# Fitting a minibinder to a DUF2513 protein

How do you cover a surface that is acidic in one place and oily right beside it? That was the problem posed by our target, a DUF2513 domain-containing protein from Methylobacteriaceae. Its carboxylates need water or polar partners, while its nonpolar side chains favor burial.

The target sequence: MKRDFDYVRKILLDIEGGQTEFETIDPDDEDEIDNPDREDKVKLAYHLNIMRQAGLIDVMTETFGGYELRGLTWEGHDFLDTIRDPEVWRKTKEGAGKVGGLTFGLIKDLGTAYLKHVAKERLGLDL

The starting binder, 64 residues long: SSYDESEVYIYLALARIYARAGRRDPEAARKARRVAEGALEYYEGEPIPESVRDALREILERLS

Backbone model:
Amino acid sequence: MKRDFDYVRKILLDIEGGQTEFETIDPDDEDEIDNPDREDKVKLAYHLNIMRQAGLIDVMTETFGGYELRGLTWEGHDFLDTIRDPEVWRKTKEGAGKVGGLTFGLIKDLGTAYLKHVAKERLGLDL
Amino acid sequence: SSYDESEVYIYLALARIYARAGRRDPEAARKARRVAEGALEYYEGEPIPESVRDALREILERLS
């Protein structure tokens, strides 16, 4: 499964908005093969797992049926703040796609560079 | 207008990022202060949400 960073951004916004419980399905769970929501819940499990590995979310409990979170980490807040603005996000995706594809690190670096560029252009700040 | 409101959120995001880094990095703390002060000066008298103005002021208060 490929990383969907639009989906990551949506999940981060949901967590910031107060969502702490996420119902998921493990891709190896044979009891869920016929579940009509399987595809969506497997995708959610994948993305919550890579977000946890990237240090963006604070997982309190992981079970066979889902995740319970304490919330965003400081790094998760920084990542979300970097790409919160839709125009910043659009330009970050465009730039990252031209130089090798989307990764957490590249998105953070390019998004931060764009935020600094706006501050330089509009406020005259060298950051 | 929506342009002015959208832009201020960029500065709030940047100030928050630097303020969080500023707990361990005095240079980041100085950058957080510069962004928050710069935005408050730039938007002085402008119709931005008061919650955003308050958030920028809170960042400065925590950094002092």

The binder's first helix ran from the target's W74, past the acidic D78, D81 and D85, to a nonpolar patch around L115, V118, A119 and L123, bordered by R122. Its second helix met the target's tail. Every structure here was computed, and every outcome came from comparing predicted interfaces, with nothing measured.

## Along the first helix

With R16→S in place, the binder appeared in the model to underperform the starting design. Arginine and serine alike only grazed the target's D81, so the contacts offered little explanation. Perhaps the positive charge had helped at a distance. The start remained our working design.

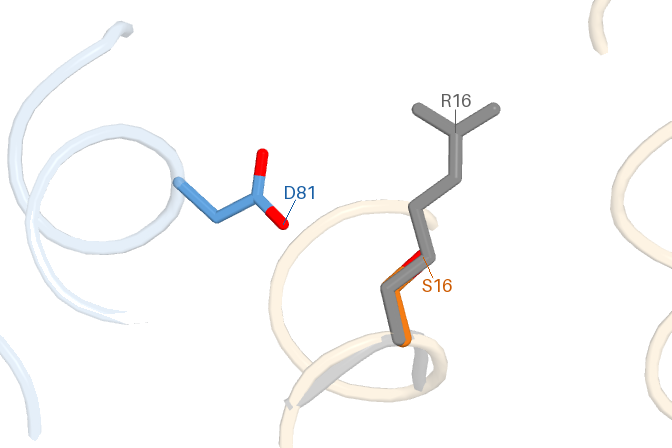
R16→S beside the target's D81, with the old side chain gray, the new one orange and target residues blue. Dashes in these pictures mark polar contacts in a single prediction; the description keeps to bonds found in a majority of the models.

The E7→R/I10→P/Y42→H variant, according to the prediction, bound worse than the working design. The binder's E7 had formed a salt bridge with the target's R122; arginine paired with D85 instead, but brought like charge near R122. Proline, which tends to disrupt helices, kept the isoleucine's contact with D85 and lost V88 and V118. Histidine lost the tyrosine's hydrogen bond to R122. Any of these could have contributed.

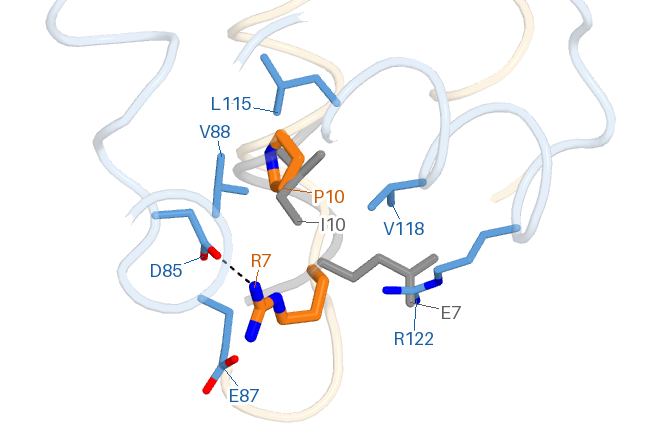
I10→P and E7→R with the target's D85, E87, V88, V118 and R122.

For Y11→L, my guess from the model was stronger binding. Leucine lay against the same target residues as tyrosine had: V118, A119 and L123. Nearby, the binder's E7 gained contact with V118, although the second helix lost hydrogen bonds to R122 and the D126 backbone. A compact aliphatic side chain probably fitted this patch more comfortably. This became the working design.

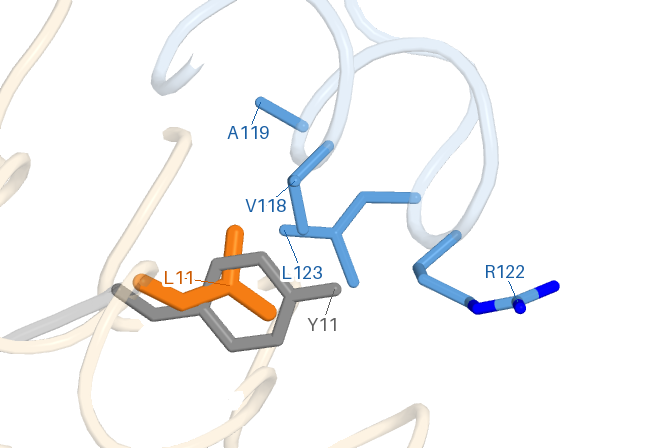
Y11→L among the target's V118, A119, R122 and L123.

When A13→R/G38→F was applied, predicted binding went down sharply, and the model could not place the binder reliably. The alanine had rested against the target's D81, and the glycine, in the second helix, had just brushed L123. Both replacements were much bulkier, so crowding was plausible, though I could not say at which position.

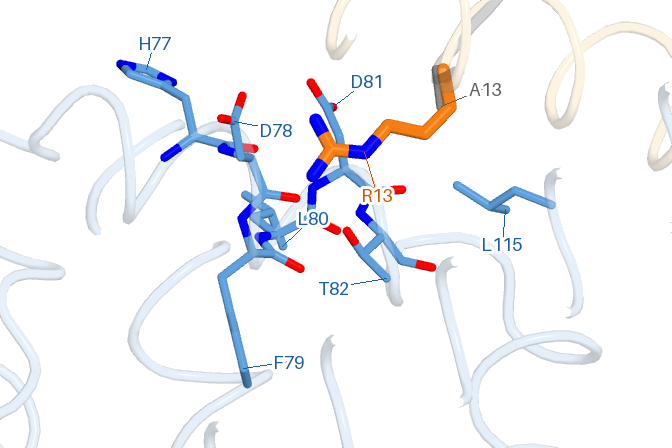
A13→R, laid onto the earlier design's pose, with target residues including D78, D81, T82 and L115.

## The nonpolar patch and its rim

The short version for L11→K: likely much worse binding. Leucine had nestled against the target's V118, A119 and L123, whereas lysine left the complex with no trustworthy arrangement. Presumably, pushing a charge into that oily patch cost hydration and offered nothing in return.

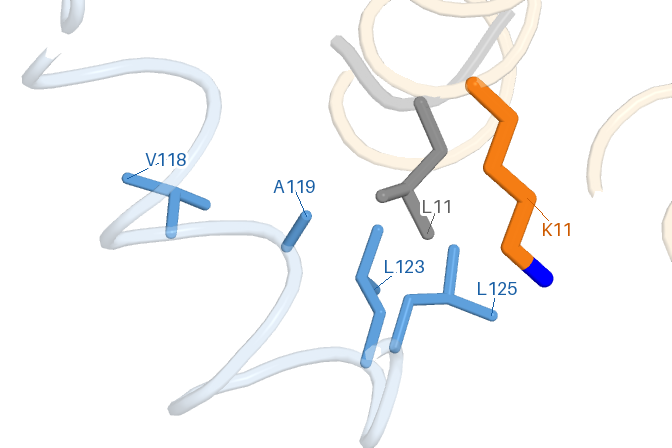
L11→K with the target's V118, A119, L123 and L125.

Once I10→A/A39→T was made, the predicted interaction was strengthened. Isoleucine had touched the target's D85, V88, L115 and V118, while alanine reached only V118. Position 39 skimmed L123 before and after. Meanwhile the binder's L14 gained contact with K116, and its K31 lost a hydrogen bond to the L127 backbone. A smaller residue at 10 may have let the helix settle, but the edits were not separated. Both entered the working design.

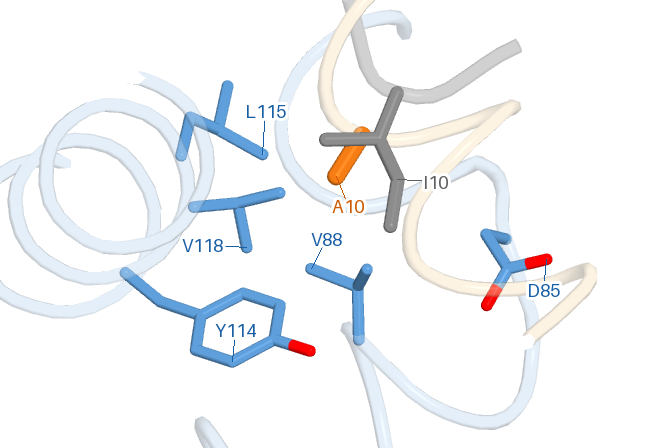
I10→A with the target's D85, V88, Y114, L115 and V118.

With E7→R/T39→V in place, the modelled binder appeared to fall short of the working design. This time the arginine found a hydrogen bond to the target's Y114 and a salt bridge to E121, but it again replaced attraction to R122 with like charge. Valine, like threonine, hardly met L123. I suspected the charge reversal, although valine shared the responsibility for the result as far as anyone could tell.

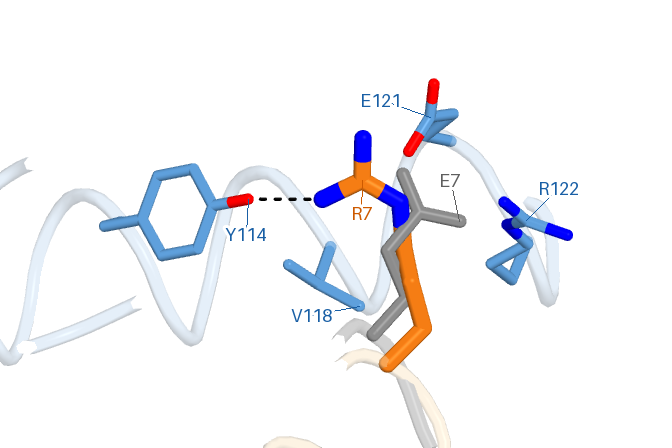
E7→R with the target's Y114, V118, E121 and R122.

## Around the acidic stretch

The R20→L/R24→K variant was predicted to bind far worse than the working design. The binder's R20 had lain against the target's W74 and H77 while forming salt bridges with D78 and D81. Leucine retained only W74. Lysine at 24 lost the arginine's contact with W74, and the binder's I17 slipped away from D81. The missing charge pairing seemed the likeliest cause.

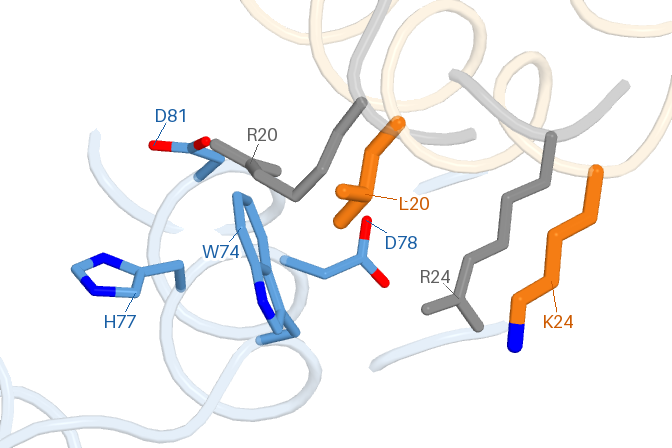
R20→L and R24→K with the target's W74, H77, D78 and D81.

For R20→W/R34→H, my reading of the prediction was greatly weakened binding. Tryptophan also kept only W74, giving up H77 and the salt bridges, while histidine preserved the arginine's contact with the target's L125. That pointed again toward position 20, where a neutral ring could not answer the aspartates, though neither replacement there was tested alone.

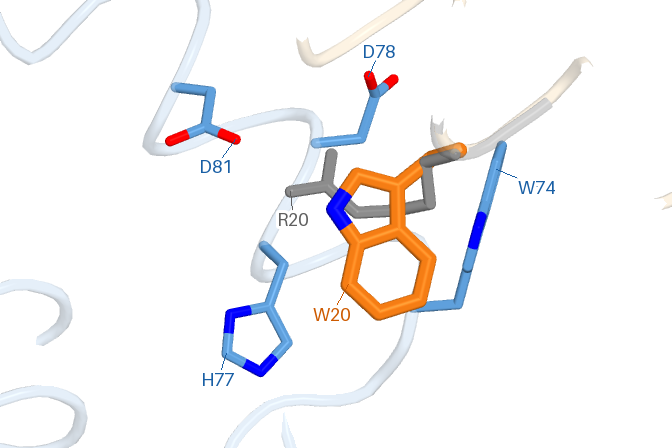
R20→W with the target's W74, H77, D78 and D81.

When S6→R/A10→M/I17→Y was applied, computed binding dropped steeply. Serine had sat against the target's E87, but arginine made only glancing contact with E87 and D85. Methionine exchanged V118 for D85, V88 and L115. Tyrosine left the isoleucine's partners, D78 and D81, for T82, K108 and T112. The binder's R20 also lost H77, suggesting that the added bulk had shifted the helix.

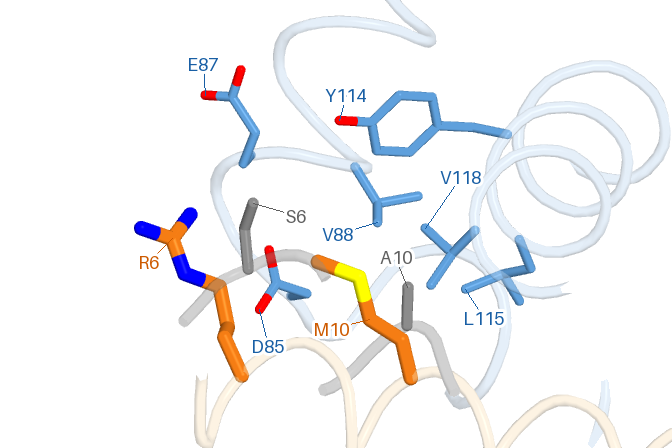
A10→M and S6→R with the target's D85, E87, V88, L115 and V118.

## Beside the target's C-terminal helix

In short, for L11→F: likely much worse binding. Leucine's packing on the target's V118, A119 and L123 gave way to a complex the model could not position with confidence. A rigid ring may have fitted poorly, yet the larger tyrosine had docked here in the starting design. Size alone was therefore no explanation, and the contacts supplied no other.

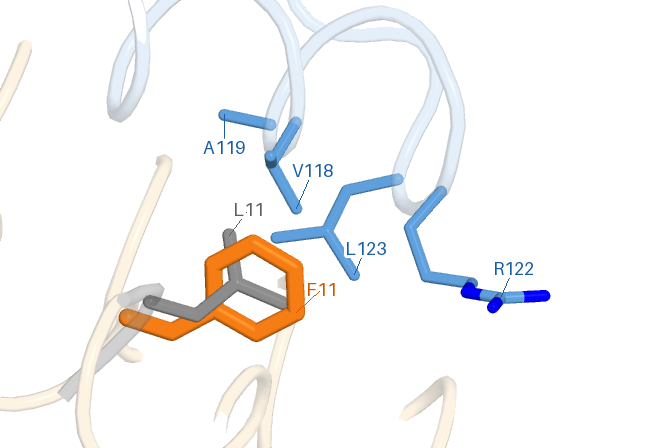
L11→F with the target's V118, A119, R122 and L123.

Once E7→A/I17→V/Y42→H was made, the modelled interaction was badly undermined. Alanine still touched the target's R122 but lost V118 and the salt bridge, although the binder's D4 picked up that pairing. Valine scarcely reached D78 and T82, where isoleucine had packed against D78 and D81. Histidine kept L123 and hydrogen-bonded to the R122 backbone. The binder's R20 lost H77 and its R24 lost W74, so the helix may have loosened along its length.

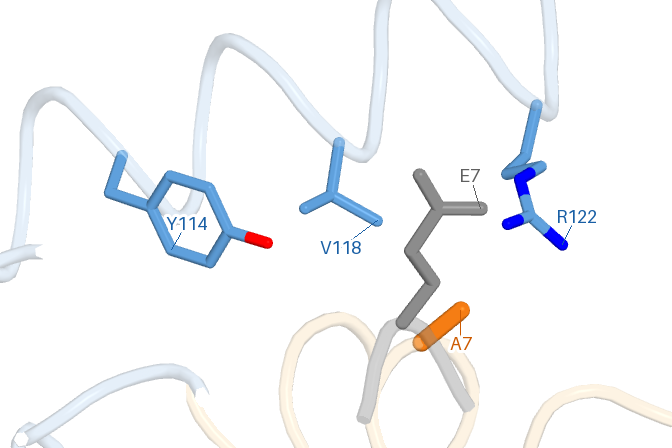
E7→A with the target's Y114, V118 and R122.

## The edges of the interface

With Y9→N/R24→L/Y42→Q in place, the binder appeared, by prediction, to outbind the working design. Asparagine kept the tyrosine's contact with the target's D85 and added a hydrogen bond. Leucine took over the arginine's packing on W74, a natural partner for a nonpolar side chain. Glutamine stayed on L123 but let go of R122. No edit could be credited individually, and all three joined the working design.

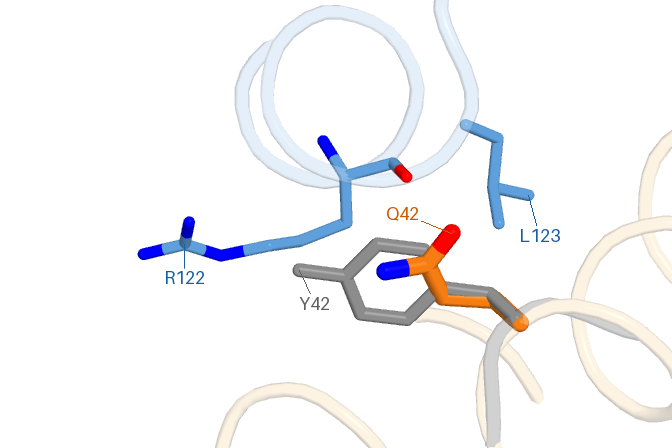
Y42→Q beside the target's R122 and L123.

According to the prediction, the E5→K variant bound about as well as the working design. Neither side chain made lasting contact with the target, which probably explained why reversing the charge mattered so little. The glutamate stayed.

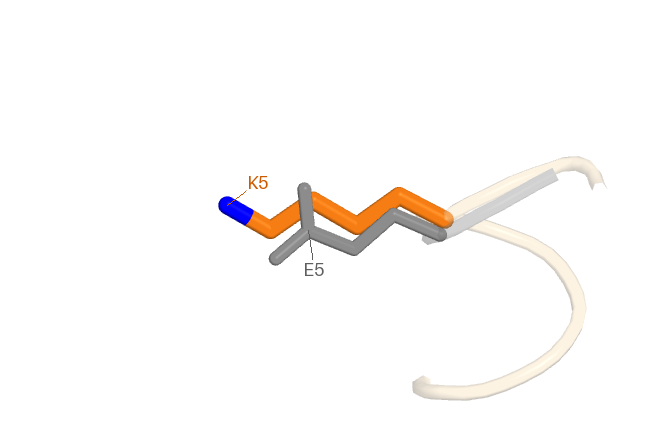
E5→K, with no target residue near enough to be drawn.

For N9→F, my guess from the model was weaker binding. Phenylalanine still leaned on the target's D85 but could not donate the asparagine's hydrogen bond. Because this edit came alone, it supported the idea that a polar partner suited that carboxylate.

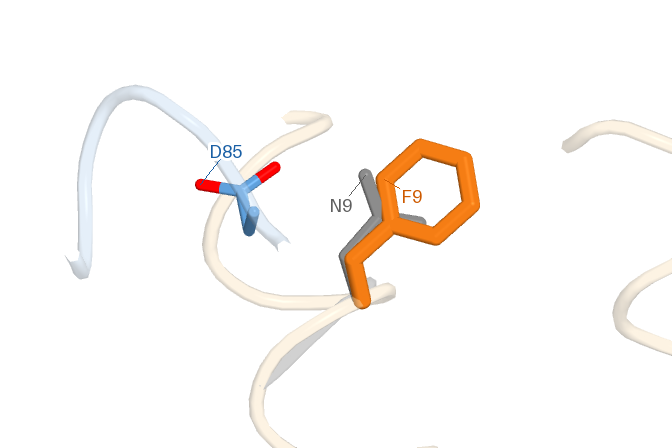
N9→F beside the target's D85.

When A10→E/L11→M was applied, predicted binding fell a long way. Glutamate left V118 for the target's D85, V88 and L115, placing negative charge beside an aspartate. Methionine retained leucine's partners, V118, A119 and L123. The binder's N9 lost D85 entirely, and its S6 lost E87. Repulsion was my leading explanation, though methionine may have contributed.

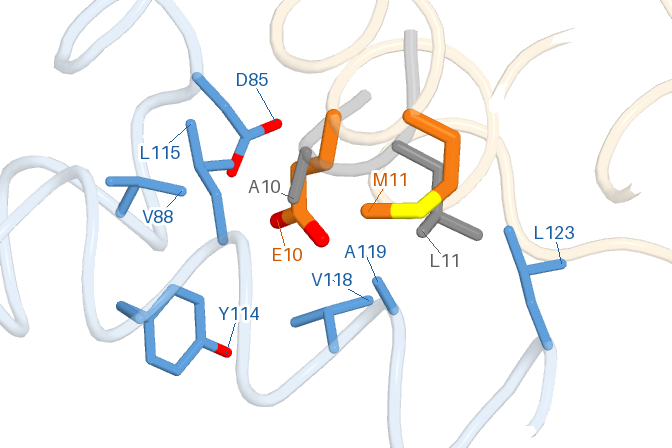
A10→E and L11→M with the target's D85, V88, L115, V118, A119 and L123.

## What this surface asks of a binder

The best design overall carried Y9→N/I10→A/Y11→L/R24→L/A39→T/Y42→Q. Its interface was modelled with confidence, and it was predicted to bind far better than the start.

Its sequence: SSYDESEVNALLALARIYARAGRLDPEAARKARRVAEGTLEQYEGEPIPESVRDALREILERLS

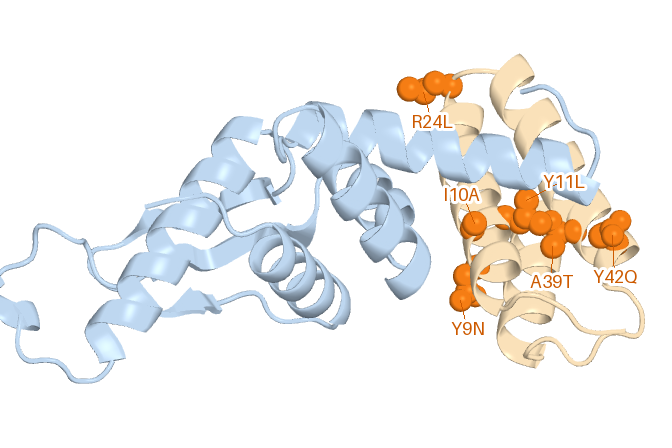
The final complex, with the target pale blue, the binder pale orange and side chains that differ from the start as orange spheres.

The predictions favored a first helix that matched each part of the site. The clearest preferences, from single edits, were leucine at binder position 11 against the target's V118, A119 and L123, asparagine over phenylalanine at 9 beside D85, and arginine over serine at 16.

Combined edits suggested keeping arginine at 20 for the target's D78 and D81, glutamate at 7 for R122, isoleucine at 17 along the acidic stretch, and alanine at 10 and 13. The binder's L14, never varied, covered L115 and K116. At the edges, leucine at 24 on W74 and glutamine at 42 on L123 belonged to the favored combination.

The predictions argued against lysine or phenylalanine at 11 and, less directly, against proline at 10, extra bulk at 10, 13, 17 or 38, a neutral residue at 20, and like charge facing the target's D85 or R122.